# Side-chain edits in a minibinder against a Pedobacter SRPBCC family protein

The surface covered by the binder was a patch of aromatic and aliphatic side chains, drawn from strands and loops and bordered by a helix and a glutamate-rich loop. It belonged to an SRPBCC family protein from an unclassified Pedobacter. All structures and binding outcomes described here were computational predictions, not measurements.

Target sequence: MGTNNNMSLEVTREFQVPAEQVYNAWTEFEALKQWWKPLNSELTDLQNELKPQGIVKYTFTRSDNSETYTVGGEYSEVVPGKKLVYSWKWELPEETTTENDYKLDIEFNDQGSGSVLKVKQEGFESEEASKPHYEGWESALDALGSYLGGGNSESGSNAGSQDAEVAGWNEAPEQQKVAE

Starting binder sequence: DEEARRFKRRIMSEYLRALRENRGRGPEALDRVYRRYRRRVLDRFFFPGDGLEIFDEIMRFLREERRRFAQ

The predicted pose of the binder on its target:
């Protein structure tokens, strides 16, 4: 942990599939590519060494301009089907800054015939800094639920998605800008 | 979103100052400035659903100004 702040967020979500299926959707390239589409982008590469000190590295490519964004880190804990703990930072090879460096702690627990997912992210400078990330995880987990075929969102129960489409990370407007 | 637009103004101002401070130090120094600010913008907008237009405006600005200062 290289930050001055101990602020964290935690998001919990129930699914109607066993925890192992949620874990697989979280760790497999083809699954991630289907449900996790931040910035109206597509996951185009995944390095995922599921072991302590293993590298985890995501590459997203914007559909409208082919720009790529790389984020990831290193696992400190891997319990197959149950738990992942890893660092999360945007790739900046010549910088040693800890600004916006996070630690993710993901727990996958069986509950009856379904499961409960808990996402914890540590390293925020303030509660205000965590708010966009909290909202983003809520949206991503809605998309994960749709991918898994779970149907109803457990966040907000009977008012889950409010019929909002979970086709992507956000309610992204049309892509009309040409990026360099 | 007023908060996102305030962030845009702040980031653009800080970025130009950083480019000026690194003028004449070569393309690697300008690229380091660009990547630092790109990281901050990505972190702010990567997760939330709104603000994609503002994100694109900032990212275009970062790229265009880096190129201008490299000439």
């Amino acid at each position: 942990m290289g930050t001055n702040n101990n602020m964290s967020l935690e998001v919990t979500r129930e699914f109607q599939v066993p925890a192992e299926q949620v874990y697989n959707a979280w760790t497999e390239f083809e699954a991630l590519k289907q449900w996790w589409k931040p910035l109206n982008s597509e996951l185009t590469d995944l390095q995922n060494e599921l072991k302590p000190q293993g590298i985890v590295k995501y590459t997203f490519t914007r559909s409208d301009n082919s720009e790529t964004y790389t984020v990831g880190g290193e696992y400190s804990e891997v319990v197959p089907g149950k738990k992942l703990v890893y660092s999360w930072k945007w790739e900046l090879p010549e910088e040693t800054t800890t600004e916006n460096d996070y630690k993710l702690d993901i727990e996958f627990n069986d509950q009856g015939s379904g499961s409960v997912l808990k996402v914890k992210q540590e390293g925020f400078e303030s509660e205000e800094a965590s708010k966009p990330h909290y909202e983003g995880w809520e949206s991503a987990l809605d998309a994960l639920g749709s991918y898994l075929g779970g149907g109803n969102s457990e966040s907000g129960s009977n008012a889950g998605s409010q019929d909002a489409e979970v086709a992507g990370w956000n309610e992204a407007p049309e892509q009309q800008k040409v990026a360099e | 979103d007023e908060e996102a637009r305030r962030f845009k103004r702040r980031i653009m101002s800080e970025y130009l100052r950083a480019l000026r401070e690194n003028r004449g130090r070569g393309p690697e120094a300008l690229d380091r400035v660009y990547r630092r600010y790109r990281r901050r913008v990505l972190d702010r907008f990567f997760f939330p659903g709104d603000g994609l237009e503002i994100f694109d405006e900032i990212m275009r600005f970062l790229r265009e100004e880096r190129r201008r200062f490299a000439q």

The 71-residue minibinder met this surface with its second and third helices and the loop connecting them. Each variant was made from, and compared with, the current lead, initially the starting design. Residues belong to the binder unless identified as the target's.

## 1. Arg39 to His and Arg44 to Glu

Changing Arg39 to His and Arg44 to Glu, both in helix 2, was predicted to weaken binding. Arg39 had lain against target Trp90 and Leu92, hydrogen-bonded to the backbone of target Glu99 and paired with target Asp101. Histidine met only target Leu92 and Thr97, while Glu44 largely withdrew from target Pro132. The binder shifted, and neither edit could be singled out.

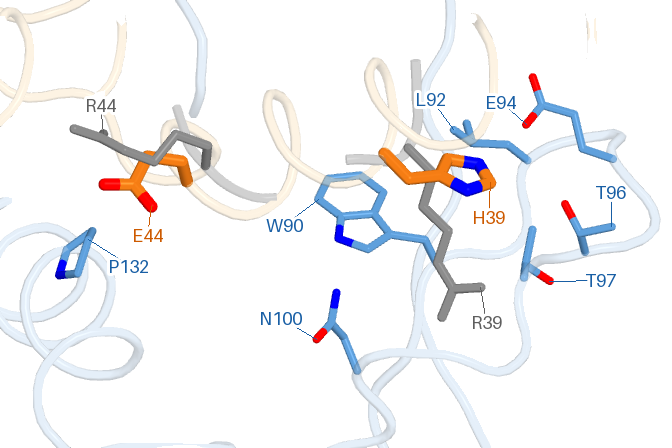
Arg39 to His and Arg44 to Glu, with old side chains in gray, new ones in orange and target residues, including Trp90, Leu92 and Pro132, in blue. Throughout, dashed lines are the polar contacts of just the one model drawn; the discussion ignores those that don't recur across predictions.

## 2. Phe45 to Val

The Phe45 to Val variant, edited in helix 2, was a far poorer predicted binder. Either side chain only grazed target Leu39, so direct contacts did not explain the result. The binder moved, separating Arg39 from target Trp90 and Pro48 from target Pro132. Valine's low helix propensity may have unsettled this segment.

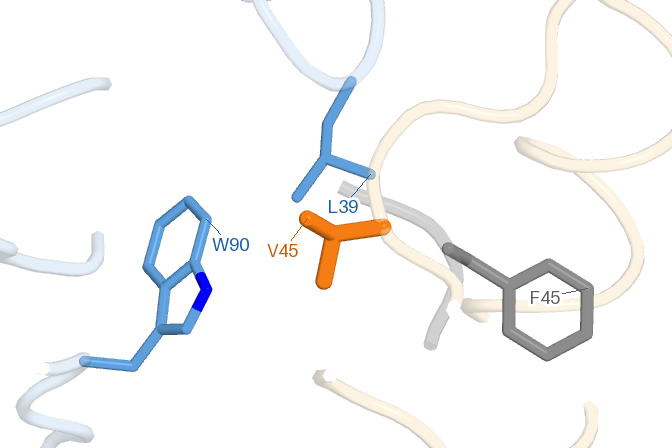
Phe45 to Val beside target Leu39 and Trp90.

## 3. Arg38 to Gln and Arg39 to Glu

With Arg38 to Gln and Arg39 to Glu in helix 2, the variant scored about level with the current lead and was not kept. Gln38 retained little of arginine's contact with target Tyr69. Glu39 gave up the salt bridge to target Asp101 but still reached target Trp90 and the target's Glu99 backbone, suggesting that the bridge was dispensable.

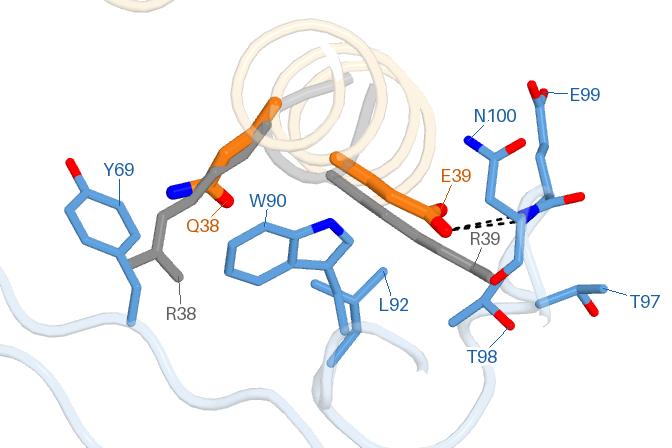
Arg38 to Gln and Arg39 to Glu near target Tyr69, Trp90 and Glu99.

## 4. Arg63 to Met

Arg63 to Met, in helix 3, left predicted binding essentially unchanged and was not carried forward. A salt bridge to target Glu67 disappeared, and methionine found no lasting partner. That ion pair apparently contributed little.

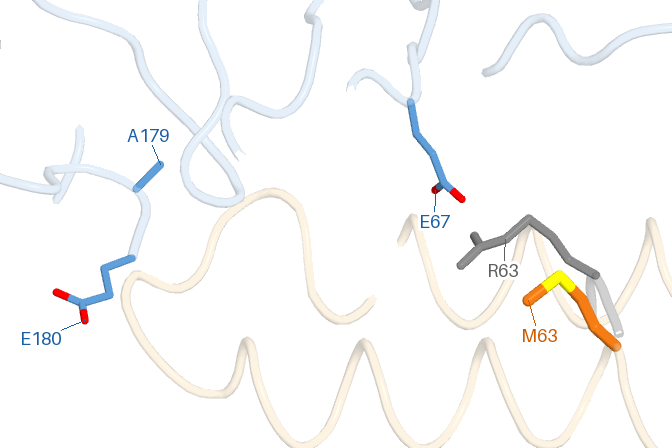
Arg63 to Met with target Glu67, Ala179 and Glu180.

## 5. Arg36 to Glu and Ala70 to Leu

The predicted effect of Arg36 to Glu in helix 2 with Ala70 to Leu in helix 3 was neutral, and the current lead stood. Although the binder shifted, both positions were peripheral: glutamate lost only arginine's glancing contact with target Glu95, and residue 70 engaged the target in neither form.

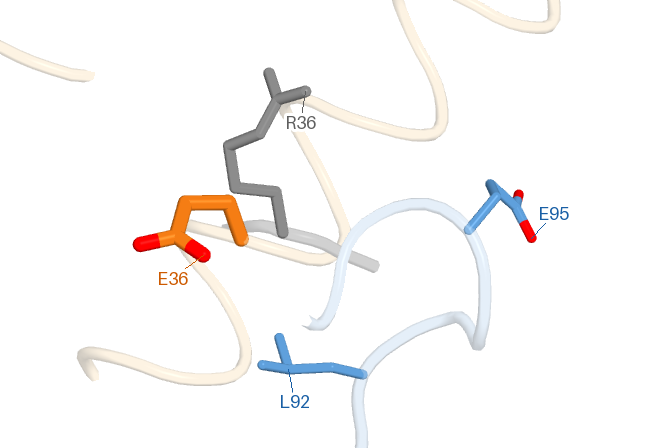
Arg36 to Glu near target Leu92 and Glu95.

## 6. Arg39 to Asn and Phe47 to Tyr

A variant combining Arg39 to Asn in helix 2 with Phe47 to Tyr in the loop was predicted to bind about as well as the current lead, which was retained. Asparagine stayed against target Trp90 and Leu92, exchanging arginine's polar contacts for a hydrogen bond to the backbone of target Glu91. The ring at position 47 moved from target Trp88, His133 and Trp137 to target Pro38, Gly136 and Ala140, perhaps an even trade.

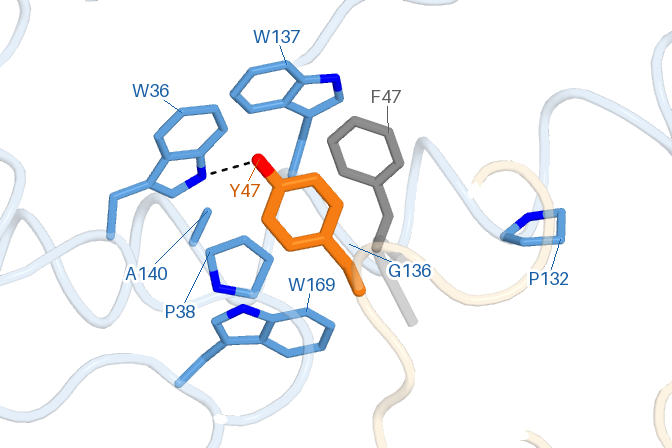
Phe47 to Tyr among target Trp36, Pro38, Gly136, Trp137 and Ala140.

## 7. Pro48 to Arg

The loop edit Pro48 to Arg was predicted neither to strengthen nor to weaken binding appreciably, and was set aside. Arginine preserved the packing against target Pro132 and added a salt bridge to target Glu135, with no evident net benefit.

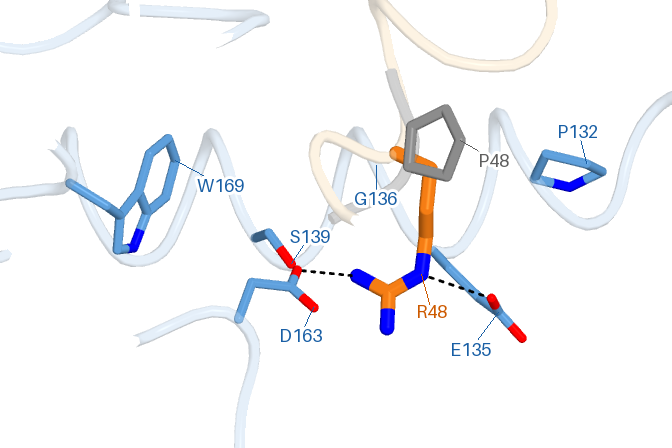
Pro48 to Arg beside target Pro132 and Glu135.

## 8. Asp31 to Asn and Gly49 to Pro

Asp31 to Asn in helix 2, together with Gly49 to Pro in the loop, gave a better predicted binder that became the current lead. Residue 31 had no persistent target contact before or after. Glycine had only brushed target Trp169 and Asn170, whereas proline rested on target Ser139 as the binder repositioned. Proline may have stiffened the loop while adding packing surface, but the edits were never tested separately.

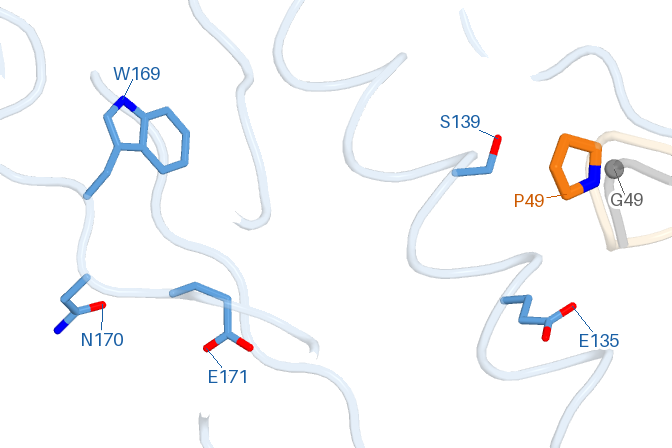
Gly49 to Pro with target Glu135, Ser139, Trp169 and Asn170.

## 9. Asp43 to Ile

The Asp43 to Ile variant, edited in helix 2, scored below the current lead. Aspartate had hydrogen-bonded to target Trp90, Tyr102 and His133. Isoleucine lay against target Trp90, Asp101 and Tyr102 in a shifted complex, but those bonds were gone. This aromatic site seemed to need a partner for its polar groups.

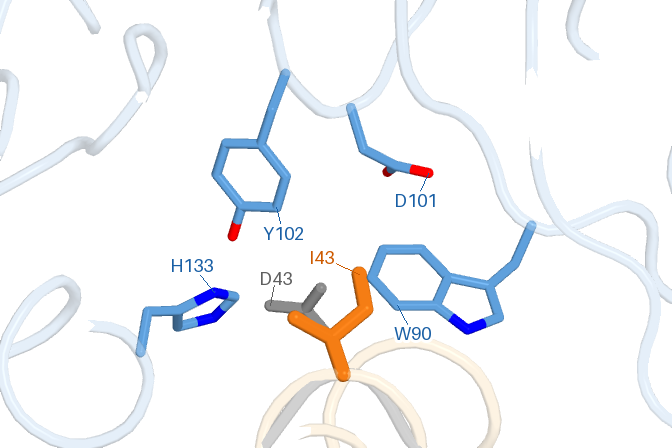
Asp43 to Ile among target Trp90, Asp101, Tyr102 and His133.

## 10. Arg38 to His

Arg38 to His, in helix 2, was predicted to weaken binding greatly. The variant could not be placed reliably on the target. Because Arg38 had no stable target contact in the current lead, the contacts offered no explanation.

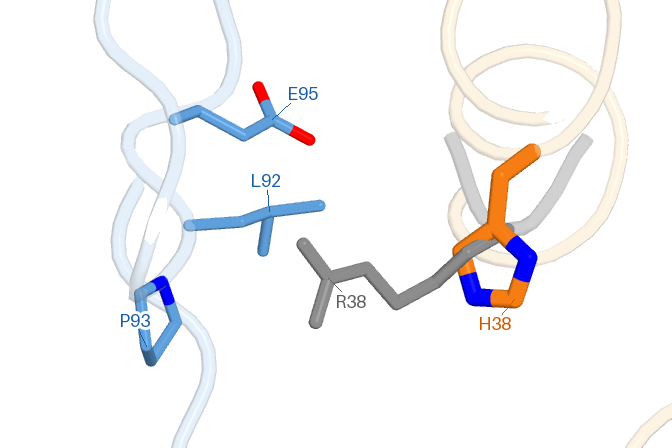
Arg38 to His, superimposed on the earlier design's pose, near target Leu92, Pro93 and Glu95.

## 11. Asp43 to Phe and Phe46 to Tyr

For Asp43 to Phe with Phe46 to Tyr, both in helix 2, the predicted effect was strongly negative. No dependable binding geometry emerged. Phenylalanine could not supply aspartate's side-chain hydrogen bonds to target Trp90, Tyr102 and His133, and tyrosine added a hydroxyl where Phe46 had nestled among target Pro38, Leu39, Phe60 and Trp90. Either mismatch, or both, could have been responsible.

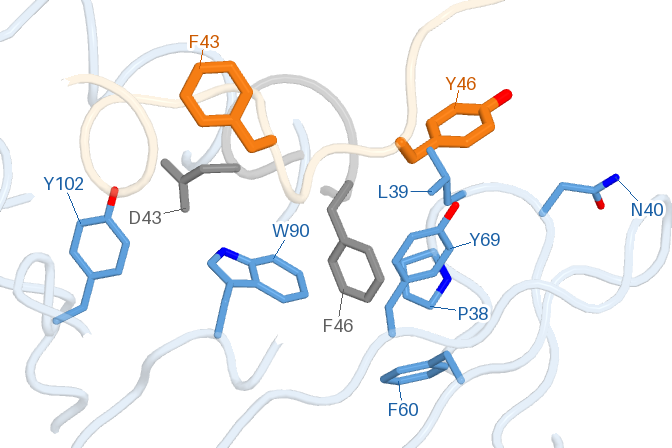
Asp43 to Phe and Phe46 to Tyr, superimposed on the earlier design's pose, with target Leu39, Phe60, Trp90 and Tyr102.

## 12. Arg36 to Ala

The Arg36 to Ala variant, edited in helix 2, was predicted to bind better and became the current lead. Neither residue held a target contact, so the effect appeared indirect. The binder resettled, bringing Phe46 against target Tyr69 and taking Arg39 off target Trp90. Alanine's high helix propensity may have helped; removing the positive charge seemed insufficient, since the earlier variant containing Glu36 had been neutral.

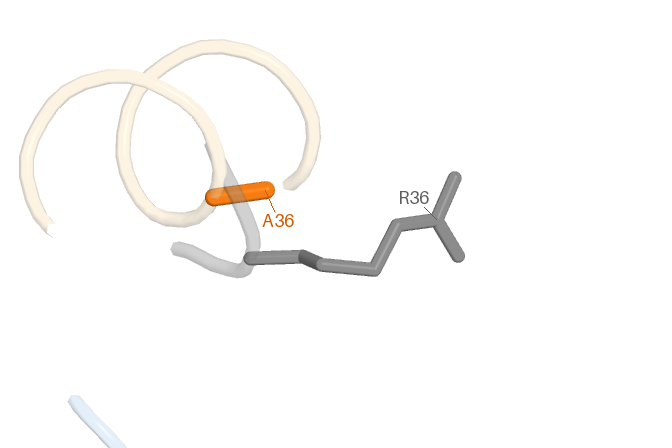
Arg36 to Ala, with no target residue near enough to be drawn.

## 13. Arg38 to Gln

Arg38 to Gln, now made alone, yielded a poorer predicted binder. In the current lead, this helix 2 arginine leaned on target Leu92, hydrogen-bonded to the backbone of target Pro93 and paired with target Glu95. The shorter, neutral glutamine merely skimmed target Tyr69 and Leu92. Its tolerance in variant 3 may have reflected a starting geometry in which Arg38 lacked these contacts.

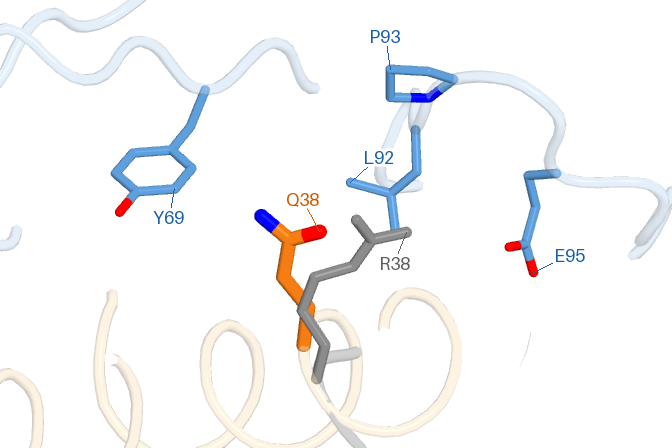
Arg38 to Gln with target Tyr69, Leu92, Pro93 and Glu95.

## 14. Pro48 to Asn

With Pro48 to Asn in the loop, the design scored far below the current lead. Asparagine lost proline's contact with target Pro132, and its neighbours loosened too: Phe47 left target Trp90, and Pro49 left target Glu135. Since arginine had earlier kept the packing and been tolerated, contact with target Pro132 probably mattered more than proline itself.

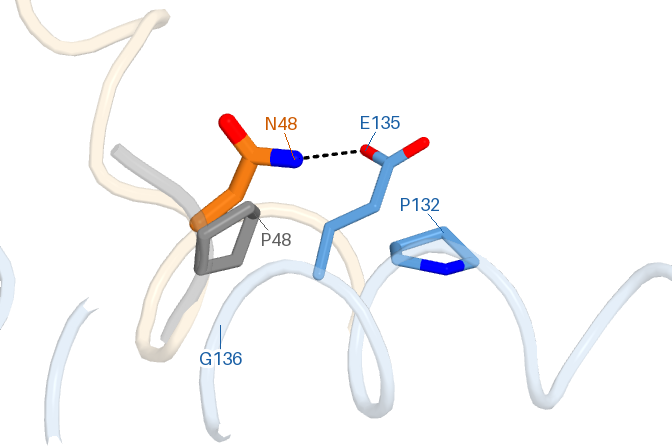
Pro48 to Asn near target Pro132, Glu135 and Gly136.

## 15. Arg35 to His and Phe55 to Leu

Combining Arg35 to His in helix 2 with Phe55 to Leu in helix 3 was predicted to weaken binding severely. Histidine still touched and hydrogen-bonded to target Glu94 but lacked arginine's salt bridge. Leucine kept the contact with target Leu39 and lost that with target Tyr69. Elsewhere, Arg38 parted from target Glu95, and Phe46 lost its main-chain hydrogen bond to target Leu39. The cost could not be divided between the edits.

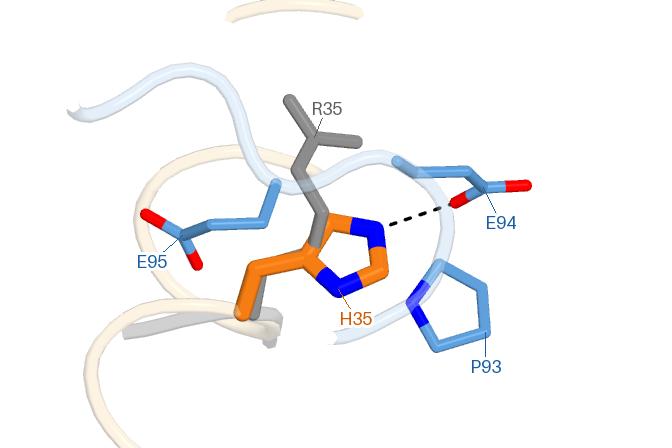
Arg35 to His beside target Pro93, Glu94 and Glu95.

## 16. Arg35 to Val

The predicted effect of Arg35 to Val, in helix 2, was negative. Valine sat against target Glu94 and Glu95 but could not reproduce arginine's salt bridge to the former or its hydrogen bond to that residue's backbone. Arg38 also lost its polar contacts with target Pro93 and Glu95, and Phe46 its main-chain bond to target Leu39. Similar losses with both replacements suggested that Arg35 helped to align helix 2.

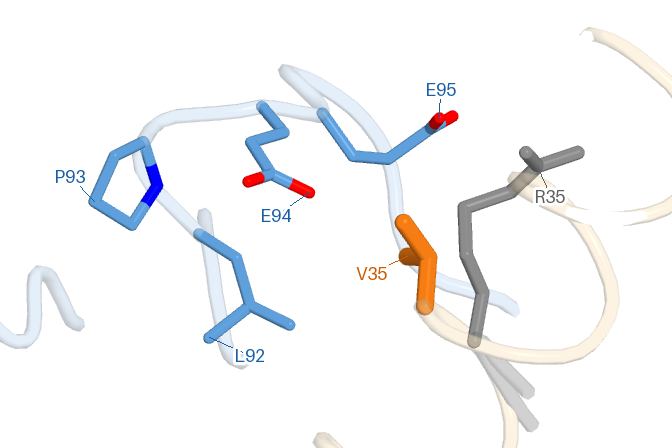
Arg35 to Val near target Leu92, Pro93, Glu94 and Glu95.

## 17. Asp50 to Pro

The loop variant Asp50 to Pro was predicted to bind much worse. Neither residue engaged the target consistently, yet the binder shifted. Phe46 exchanged target Tyr69 for target Trp88, Phe47 exchanged target Trp90 for target Trp137, and Arg38 released the backbone of target Pro93. Proline may have forced an unsuitable loop conformation.

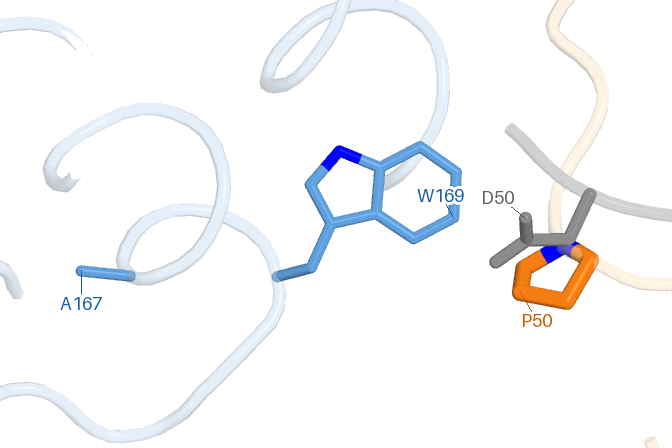
Asp50 to Pro with target Ala167 and Trp169.

## The final design and the target's preferences

The best design was variant 12, carrying Asp31 to Asn, Arg36 to Ala and Gly49 to Pro. It was a far better predicted binder than the starting design, and its interface was modelled with confidence.

Final binder sequence: DEEARRFKRRIMSEYLRALRENRGRGPEALNRVYRAYRRRVLDRFFFPPDGLEIFDEIMRFLREERRRFAQ

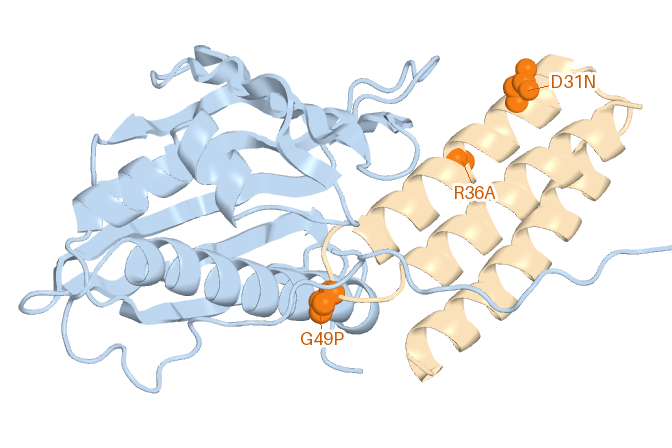
The final complex, with the target in pale blue, the binder in pale orange and side chains that differ from the start as orange spheres.

The predictions favored a nonpolar centre, with Leu42, Phe46, Phe47, Leu52 and Phe55 covering the patch around target Leu39, Phe60, Tyr69, Trp88 and Trp90, although none of these binder positions was edited alone. Beside it, they favored a small hydrogen-bond acceptor, Asp43, facing target Trp90, Tyr102 and His133, and long cationic side chains, Arg35 and Arg38, reaching target Glu94 and Glu95. In the loop, they favored a residue at 48 able to rest on target Pro132, and probably proline at 49. The salt bridges from Arg39 and Arg63 appeared optional.

The predicted gains came from positions with little or no previous target contact, but such positions were not always safe to edit, as valine at 45 and proline at 50 showed. The predictions also argued against hydrophobic replacements for Asp43, asparagine at 48, and shorter, neutral side chains at 35 or 38 opposite the target's acidic loop.